A tyrosine flanked by glycines was the most distinctive residue of this site on a mycobacterial HypC/HybG/HupF family hydrogenase formation chaperone. Its loop lay beside strands bearing methionine, leucine, proline and phenylalanine. The binder was an antibody Fv. Every structure and every effect on binding described here came from a computational model, and none was measured.

Target: MCLGIPGQVVAMMSGYGGQLVLVDVAGEQRPVNIGMLPDETFDAGDWVIIHMGFVVEKTDARGAAAAMAGLRLMGSGLDEDP

Starting Fv: VH: DVQLQESGPSLVKPSQTLSLTCSVTGDSFALEDWSWIRKFPGNRLEYMGYVDPSGGTDYNPSLKSRISITRDTSKNQYYLDLNSVTTEDTATYYCANLTYGYWGQGTLVTVSA VL: DIVLTQSPATLSVTPGNSVSLSCRASQSVKVLLHWYQQKSHESPRLLIKYSTSRASGIPSRFSGSGSGTDFTLSINSVETEDFGMYFCQQLDSLPFTFGGGTKLEIK

The two are predicted to dock like this:
Amino acid sequence: MCLGIPGQVVAMMSGYGGQLVLVDVAGEQRPVNIGMLPDETFDAGDWVIIHMGFVVEKTDARGAAAAMAGLRLMGSGLDEDP
Amino acid sequence: DVQLQESGPSLVKPSQTLSLTCSVTGDSFALEDWSWIRKFPGNRLEYMGYVDPSGGTDYNPSLKSRISITRDTSKNQYYLDLNSVTTEDTATYYCANLTYGYWGQGTLVTVSA
Amino acid sequence: DIVLTQSPATLSVTPGNSVSLSCRASQSVKVLLHWYQQKSHESPRLLIKYSTSRASGIPSRFSGSGSGTDFTLSINSVETEDFGMYFCQQLDSLPFTFGGGTKLEIK
């Protein structure tokens, strides 16, 4: 439901009380905080939606593709129903 | 931007405790791991340890019996205490965030009688 | 402890030429490896994060590659400002460790 940026978990990061994961976002790797989802577990290959430096939900490849498609539509200025 | 600045004595006698302070400016202090690194004469870098957002620590096993890293979130500061120093502890000491690659300017500490 | 072995220890180069610096880990560190530049009397400057990603403000002549145990920092068309020490650092396993460094100097 969040309008966020999709990414794929690359690795768990040491430190930060286990609250950071390395995520690949469109070919750029960045650390992202998972503290908003304390009951979730994360492994390499998991798909996530990122908002303001935090993972806000886990998703799958289809959900990540849908999120990216939505961002492209908003960036192009196209409305679905003029 | 995050900025880090080391402070403390530049000369410490053998067997004493080396105590340093890192002051952090920027919005992320409470949420980050904050590390101490030292660089010996001859350009060898050694990770010493970090303190995490919960106040937990990790120490290099080579220093575990002598090192303590603590923090004070209200001051945006964290601290290094290295006990029982010898001349082999002479180095430039850096505070750093190793996740994002932020480093202080470094402070040279000489251990000498 | 993960040992990072950098080679060569010293690399002499004429400005304008290209070079590659090697960092080899004693066990896989995945892509959790940073490259730093350190000039005399300065703190380390992050060049490449997570094996391949240039840090903000780093010129495109710097690039990184590799994963697992073998990593390379490449500098295309070396400039006089590039001379100094280069270190790799792994962030996969505690304690974090650094390579012994490569000195890049004018030929």

Numbering runs sequentially along each chain. Binder residues are marked VH or VL, and unmarked residues are the target's. At the start, VH Asp33 and VH Thr99 hydrogen-bonded to Tyr16, VH Tyr100 lay against Pro31, VL Tyr50 covered Met13, Leu22 and Pro31, and CDR-L3 gathered around Ser14. Each variant was built on the best design so far, the incumbent, and compared with it.

For binding to the target, VH E32T in CDR-H1 was predicted to be beneficial. The glutamate had made no lasting contact, whereas the threonine rested against Tyr16, and VL Leu32 picked up Met13, although VH Thr99 let go of Tyr16. A short, uncharged side chain probably suited this rather apolar surface better. The variant became the incumbent.

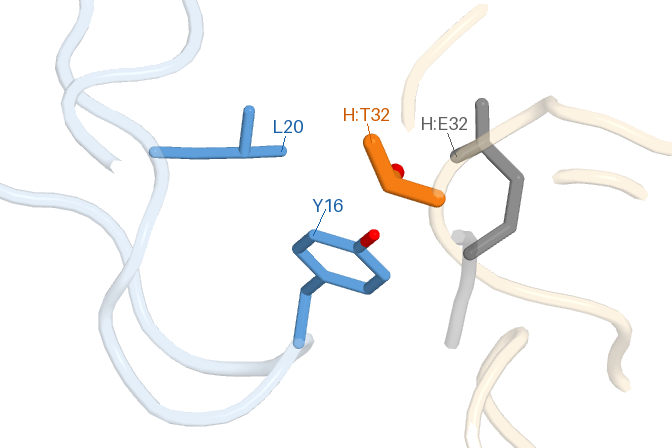
VH E32T with Tyr16 and Leu20, showing the old side chain in gray, the new one in orange and target residues in blue. In every panel, a dashed line is a polar contact in that particular model; the description keeps to bonds found in a majority of the models.

The binder bearing VH D33E + VL F96Y was expected to engage the target far more tightly than the incumbent. VH Asp33 had by then no stable contact, but the longer glutamate reached Gly15 and hydrogen-bonded to the Tyr16 backbone. In CDR-L3, VL Tyr96 traded the phenylalanine's packing on Ser14 for a hydrogen bond to the Gly15 backbone. VH Tyr50 also bonded to the Gly17 backbone, and VH Leu31 met Phe54. Glycine leaves main chain exposed, so added reach and a new hydroxyl plausibly paid off here. Both changes were kept, their separate shares unknown.

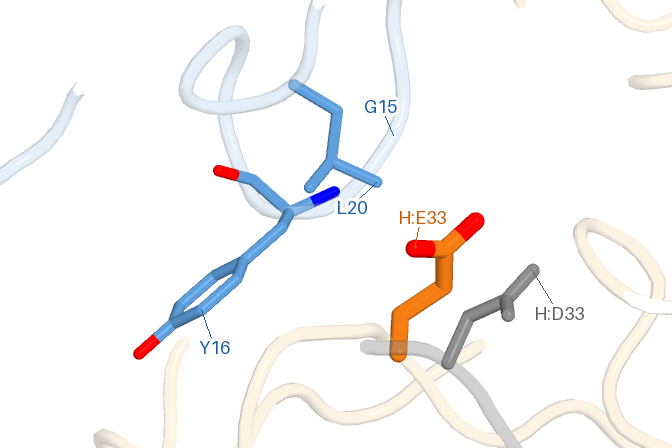
VH D33E with Gly15, Tyr16 and Leu20.

Predicted affinity for VH Y50N + VH S54R, both in CDR-H2, was severely compromised. VH Tyr50 had hydrogen-bonded to the backbone of Tyr16 and Gly17, and the asparagine, presumably too short, held on to nothing. The arginine only grazed Gly17 and Gln19, much as the serine had grazed Tyr16. The lost bonds were the likelier cause.

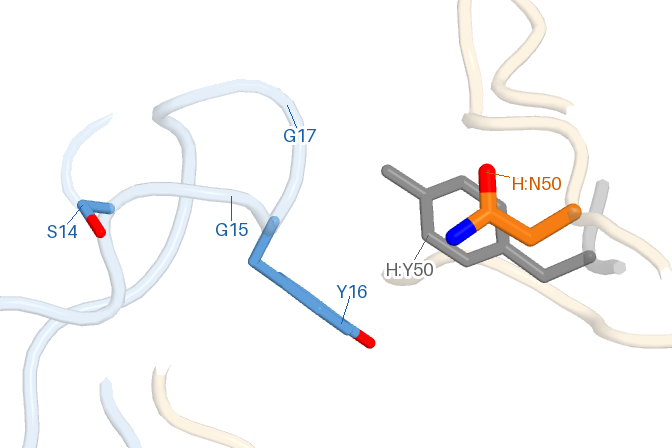
VH Y50N with Ser14, Gly15, Tyr16 and Gly17.

VH T32F + VL L32Q was computed to be very harmful to binding, and the model could no longer place the Fv reliably. In the incumbent, VH Thr32 lay against Leu20, and VL Leu32 in CDR-L1 against Ala11, Met13 and Leu22. A phenyl ring may have crowded the first spot, or a polar amide may have been a poor match for the second.

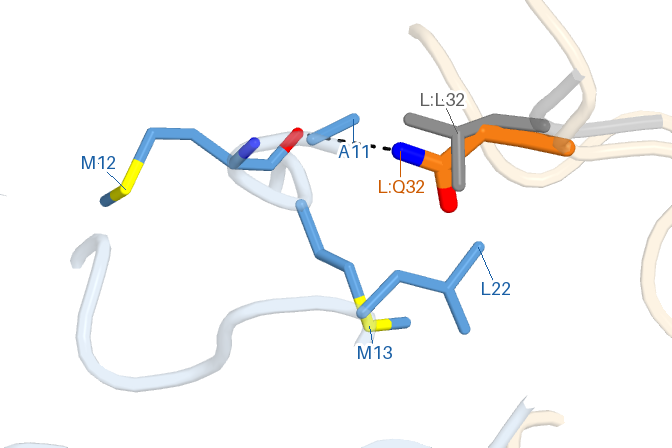
VL L32Q with Ala11, Met12, Met13 and Leu22.

With VL V31N + VL D92N, the binder was predicted to hold the target much less tightly than the incumbent did. VL Asn31 hydrogen-bonded to Gln29, where the valine had only brushed Val10, Leu22 and Gln29. VL Asn92 kept the aspartate's main-chain bond to Ser14. These contacts did not explain the drop.

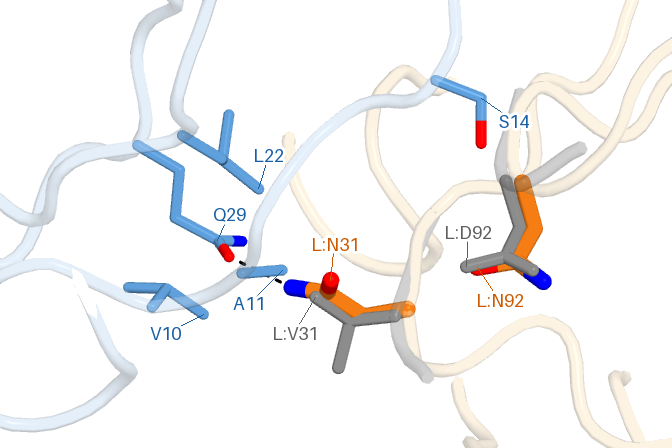
VL V31N + VL D92N with Val10, Ala11, Ser14, Leu22 and Gln29.

For VH E33Q + VL D92E, modelled affinity fell steeply, and no dependable binding mode emerged. Both original residues had bonded to the loop, VH Glu33 to the Tyr16 backbone and VL Asp92 to Ser14. An amide is a weaker acceptor than a carboxylate, which might have mattered at VH 33, but the longer acid at VL 92 could also have been responsible.

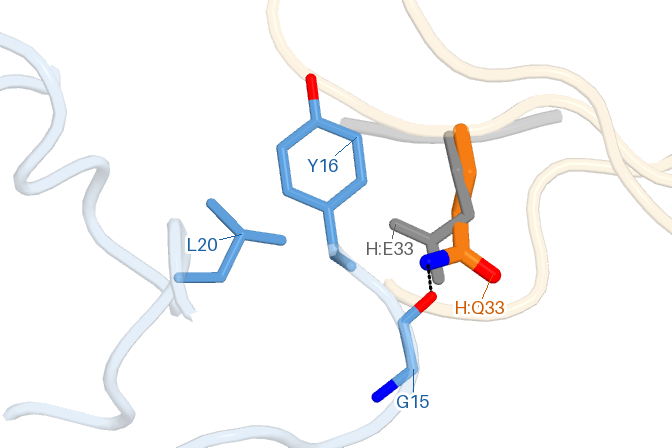
VH E33Q with Gly15, Tyr16 and Leu20.

VH L31I + VH Y100R was predicted to do binding considerable harm. VH Leu31 had packed against Gly53 and Phe54, while the isoleucine merely skimmed Asn33. In CDR-H3, the arginine still lay on Pro31 as the tyrosine had. Despite some new contacts elsewhere, VH Glu33 lost its bond to Tyr16 and VH Tyr50 its bond to Gly17. Branching close to the main chain may have shifted CDR-H1, though the arginine could not be excluded.

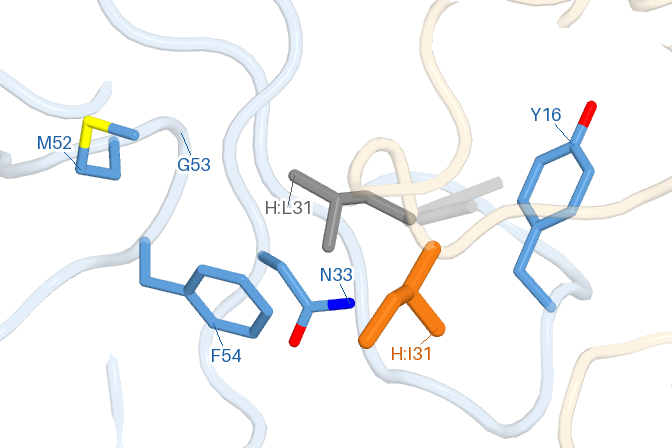
VH L31I with Tyr16, Asn33, Met52, Gly53 and Phe54.

The binder carrying VH L31S + VH T99Q was expected to engage the target more tightly than the incumbent. The serine kept the leucine's contacts with Gly53 and Phe54 and added a hydrogen bond from its own backbone to Asn33, perhaps because a small residue let CDR-H1 come closer. In CDR-H3, the glutamine extended the threonine's contact with Pro31 to Leu20. VH Thr32 also gained Pro31 and VL Lys30 bonded to the Met12 backbone, while VL Leu32 gave up Ala11. The pair was carried forward.

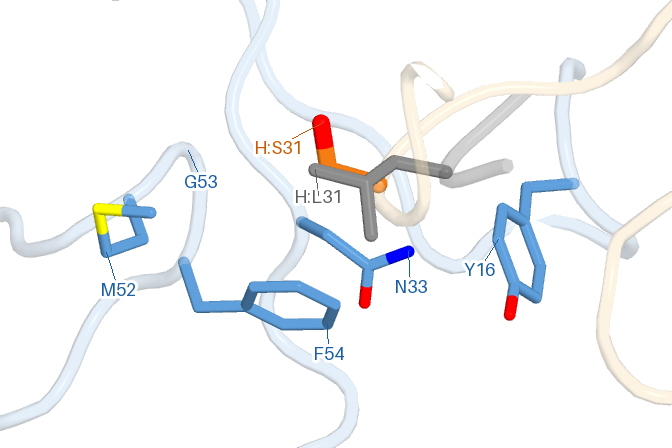
VH L31S with Tyr16, Asn33, Met52, Gly53 and Phe54.

Predicted affinity for VH S31A + VL L94W was badly compromised, with no trustworthy placement of the Fv. VH Ser31 had sat against Asn33, Gly53 and Phe54, and VL Leu94 against Ser14. Alanine can still make a main-chain bond, so the bulky indole in CDR-L3 was the more natural suspect, though it was never tested alone.

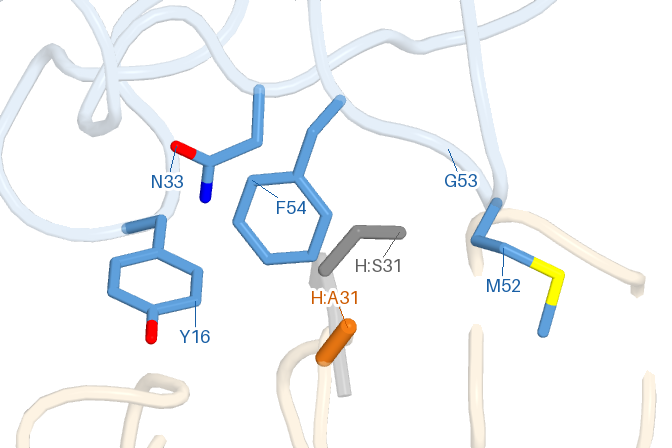
VH S31A, with the variant laid onto the earlier design's pose, beside Tyr16, Asn33, Met52, Gly53 and Phe54.

For binding, VH T32E + VL Y96F, which restored the starting residues at both positions, was computed to be highly detrimental. The glutamate gave up the threonine's packing on Leu20 and Pro31 and found no steady partner. The phenylalanine, lacking a hydroxyl, lost the bond to Gly15 and scarcely reached Ser14. The Fv shifted, and VH Ser31 came away from Asn33 and Gly53, consistent with these positions helping to seat it.

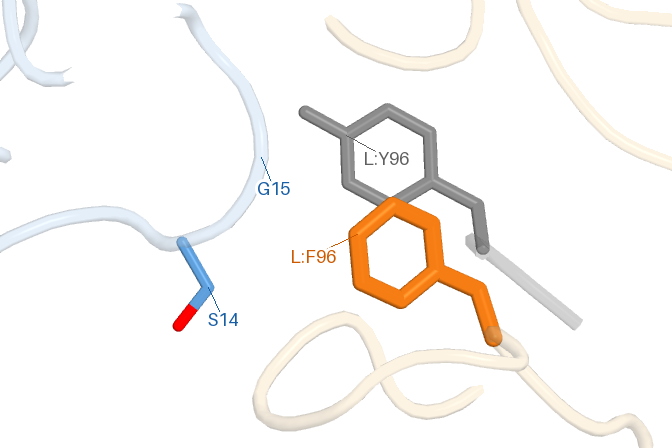
VL Y96F with Ser14 and Gly15.

The binder bearing VH A30L + VH Y100R was predicted to engage the target about as tightly as the incumbent, which stayed in place. In CDR-H1, the alanine had been marginally in touch with Tyr16 and Phe54, and the leucine bonded to Tyr16 through its own backbone. The arginine retained little of the tyrosine's contact with Pro31. A gain may have offset a loss, or neither change mattered much.

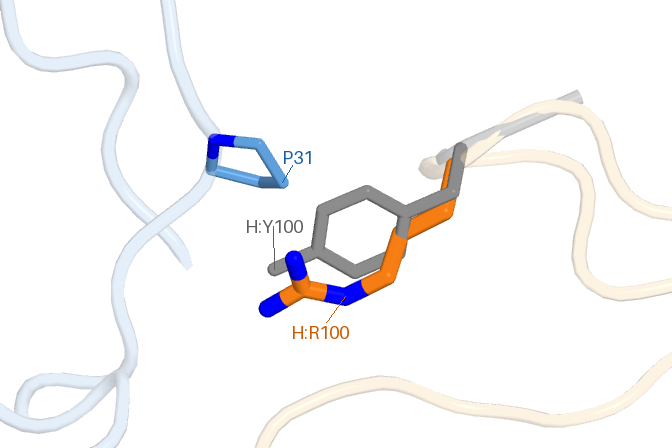
VH Y100R with Pro31.

Modelled affinity for VH S31V + VH Y100R was reduced. The valine reproduced the serine's contacts with Asn33, Gly53 and Phe54, but the arginine left Pro31 and just brushed Pro82. VH Gln99 also lost Pro31, and VL Lys30 its bond to Met12. The weaker cover of Pro31 was a plausible cause, although the same arginine had been tolerated alongside VH Leu30.

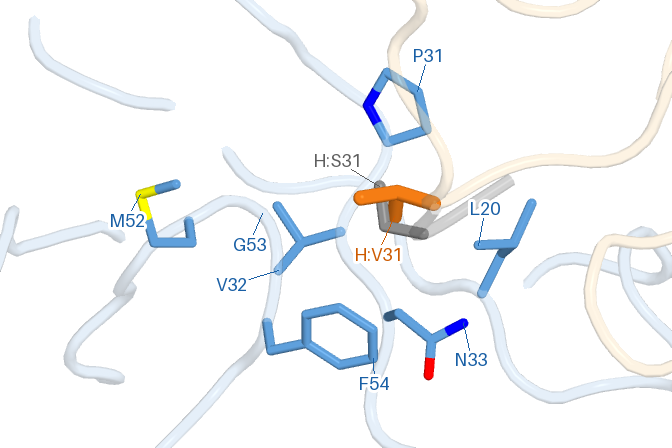
VH S31V with Leu20, Pro31, Val32, Asn33, Met52, Gly53 and Phe54.

VH D52V + VL L32M was predicted to be strongly harmful to binding. In CDR-H2 the valine lay against Tyr16 as the aspartate had, and the methionine kept the leucine's Met13 and Leu22 while adding Ala11. However, VH Thr32 lost Leu20 and Pro31, and VH Tyr50 lost its packing on Gly15. The damage thus seemed indirect, arising from how VH sat on the target.

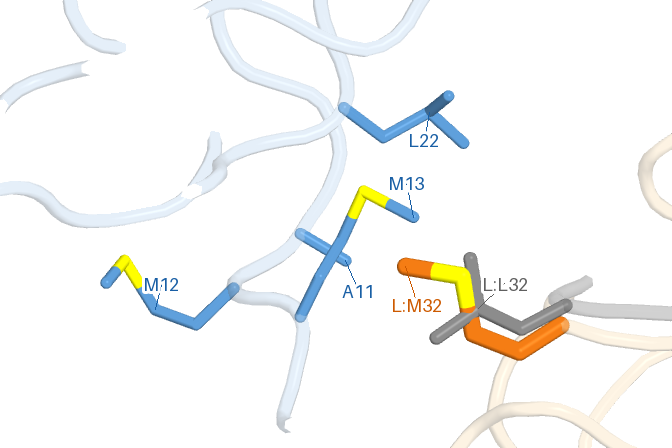
VL L32M with Ala11, Met12, Met13 and Leu22.

With VL L91S + VL L94T, the binder was expected to engage far less tightly than the incumbent, and its position became uncertain. VL Leu94 had packed against Ser14, which VL Leu91 only grazed. Replacing both with small polar residues may have removed that packing along with support for CDR-L3 itself.

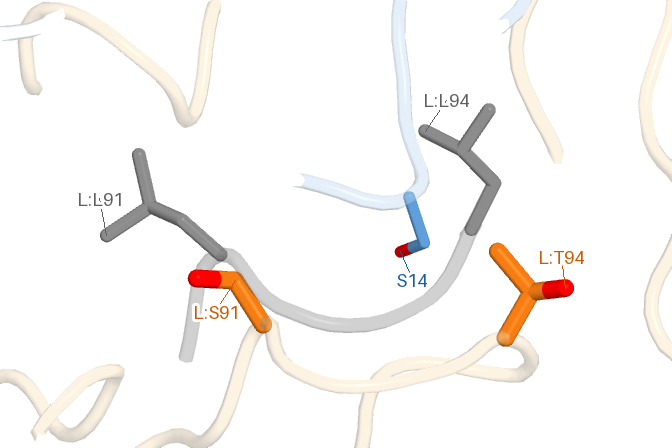
VL L94T + VL L91S with Ser14.

Predicted affinity for VH D52Y alone was sharply compromised, and the model settled on no convincing complex. The aspartate had sat directly against Tyr16. There was probably no room for a tyrosine ring there, and the carboxylate may also have helped shape CDR-H2, which would fit the poor showing of the valine variant.

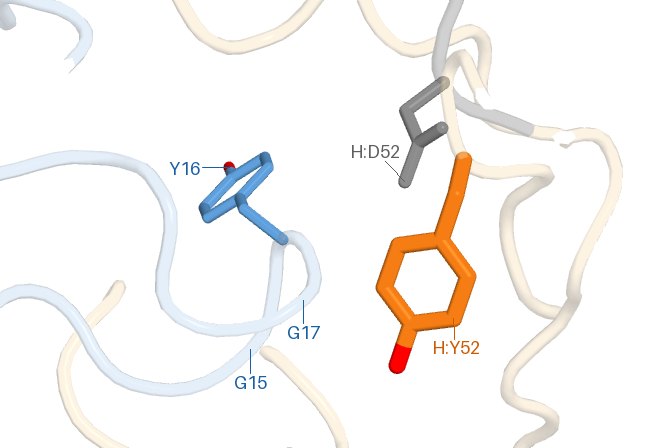
VH D52Y with Gly15, Tyr16 and Gly17.

For binding, VH T32I + VH Y100F was computed to be very damaging. The isoleucine lost the threonine's hold on Leu20 and Pro31 and only glanced off Tyr16, while the phenylalanine stayed on Pro31. VH Ser31 abandoned Asn33, Gly53 and Phe54 for a bond to Tyr16, suggesting that CDR-H1 had been displaced by one change or both.

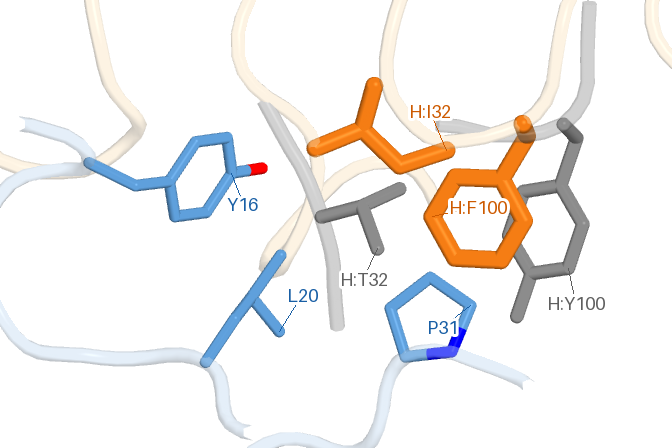
VH T32I + VH Y100F with Tyr16, Leu20 and Pro31.

The binder bearing only VH Y100F was predicted to engage the target much less tightly than the incumbent. The ring still lay on Pro31, yet VH Ser31 lost Asn33 and Gly53, and VH Thr32 lost Leu20. This change could therefore have accounted for the previous result without the isoleucine. No bond from the hydroxyl to the target had been seen, so its role was perhaps indirect. A need for a polar tip would also fit the tolerance of arginine in one setting.

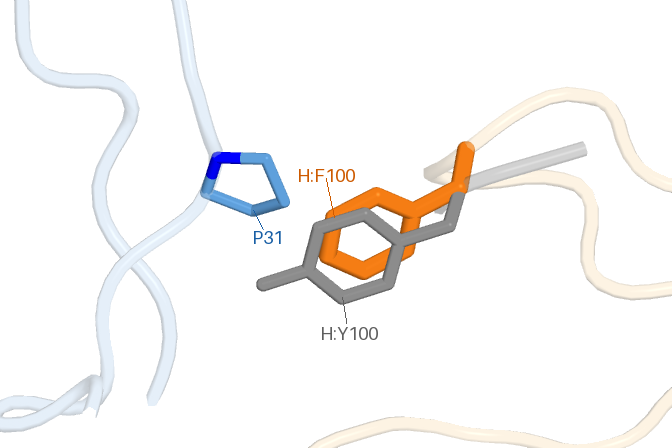
VH Y100F with Pro31.

The best design overall was thus the starting Fv with VH L31S + VH E32T + VH D33E + VH T99Q + VL F96Y. It had a confidently modelled interface and far better predicted binding than the start.

Final Fv: VH: DVQLQESGPSLVKPSQTLSLTCSVTGDSFASTEWSWIRKFPGNRLEYMGYVDPSGGTDYNPSLKSRISITRDTSKNQYYLDLNSVTTEDTATYYCANLQYGYWGQGTLVTVSA VL: DIVLTQSPATLSVTPGNSVSLSCRASQSVKVLLHWYQQKSHESPRLLIKYSTSRASGIPSRFSGSGSGTDFTLSINSVETEDFGMYFCQQLDSLPYTFGGGTKLEIK

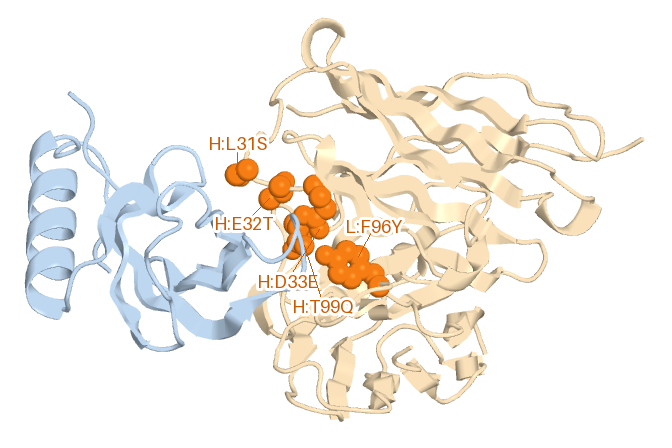
The whole final complex, with the target in pale blue, the binder in pale orange and the side chains that differ from the start as orange spheres.

The predictions favored a binder that hydrogen-bonded to the exposed main chain from Gly15 to Gly17, using polar groups with enough reach: glutamate at VH 33 and tyrosines at VH 50 and VL 96. Around these, VH Asp52 and VH Pro53 lay against Tyr16, while VL Asp92 and VL Leu94 held Ser14. On the strands, the preference was for leucine at VL 32 and tyrosine at VL 50 over Met13 and Leu22, and for threonine at VH 32, glutamine at VH 99 and tyrosine at VH 100 around Leu20 and Pro31. A small serine suited VH 31, beside Asn33 and Phe54. At the rim, VL Lys30 bonded to the Met12 backbone and the framework residue VL Lys49 paired with Glu28.

The clearest things to avoid, each tested alone, were glutamate at VH 32, tyrosine at VH 52 and phenylalanine at VH 100. On the weaker evidence of paired changes, the predictions also disfavored shortening VH Tyr50, removing the hydroxyl of VL Tyr96, neutralizing VH Glu33, and replacing the leucines at VL 32, VL 91 and VL 94.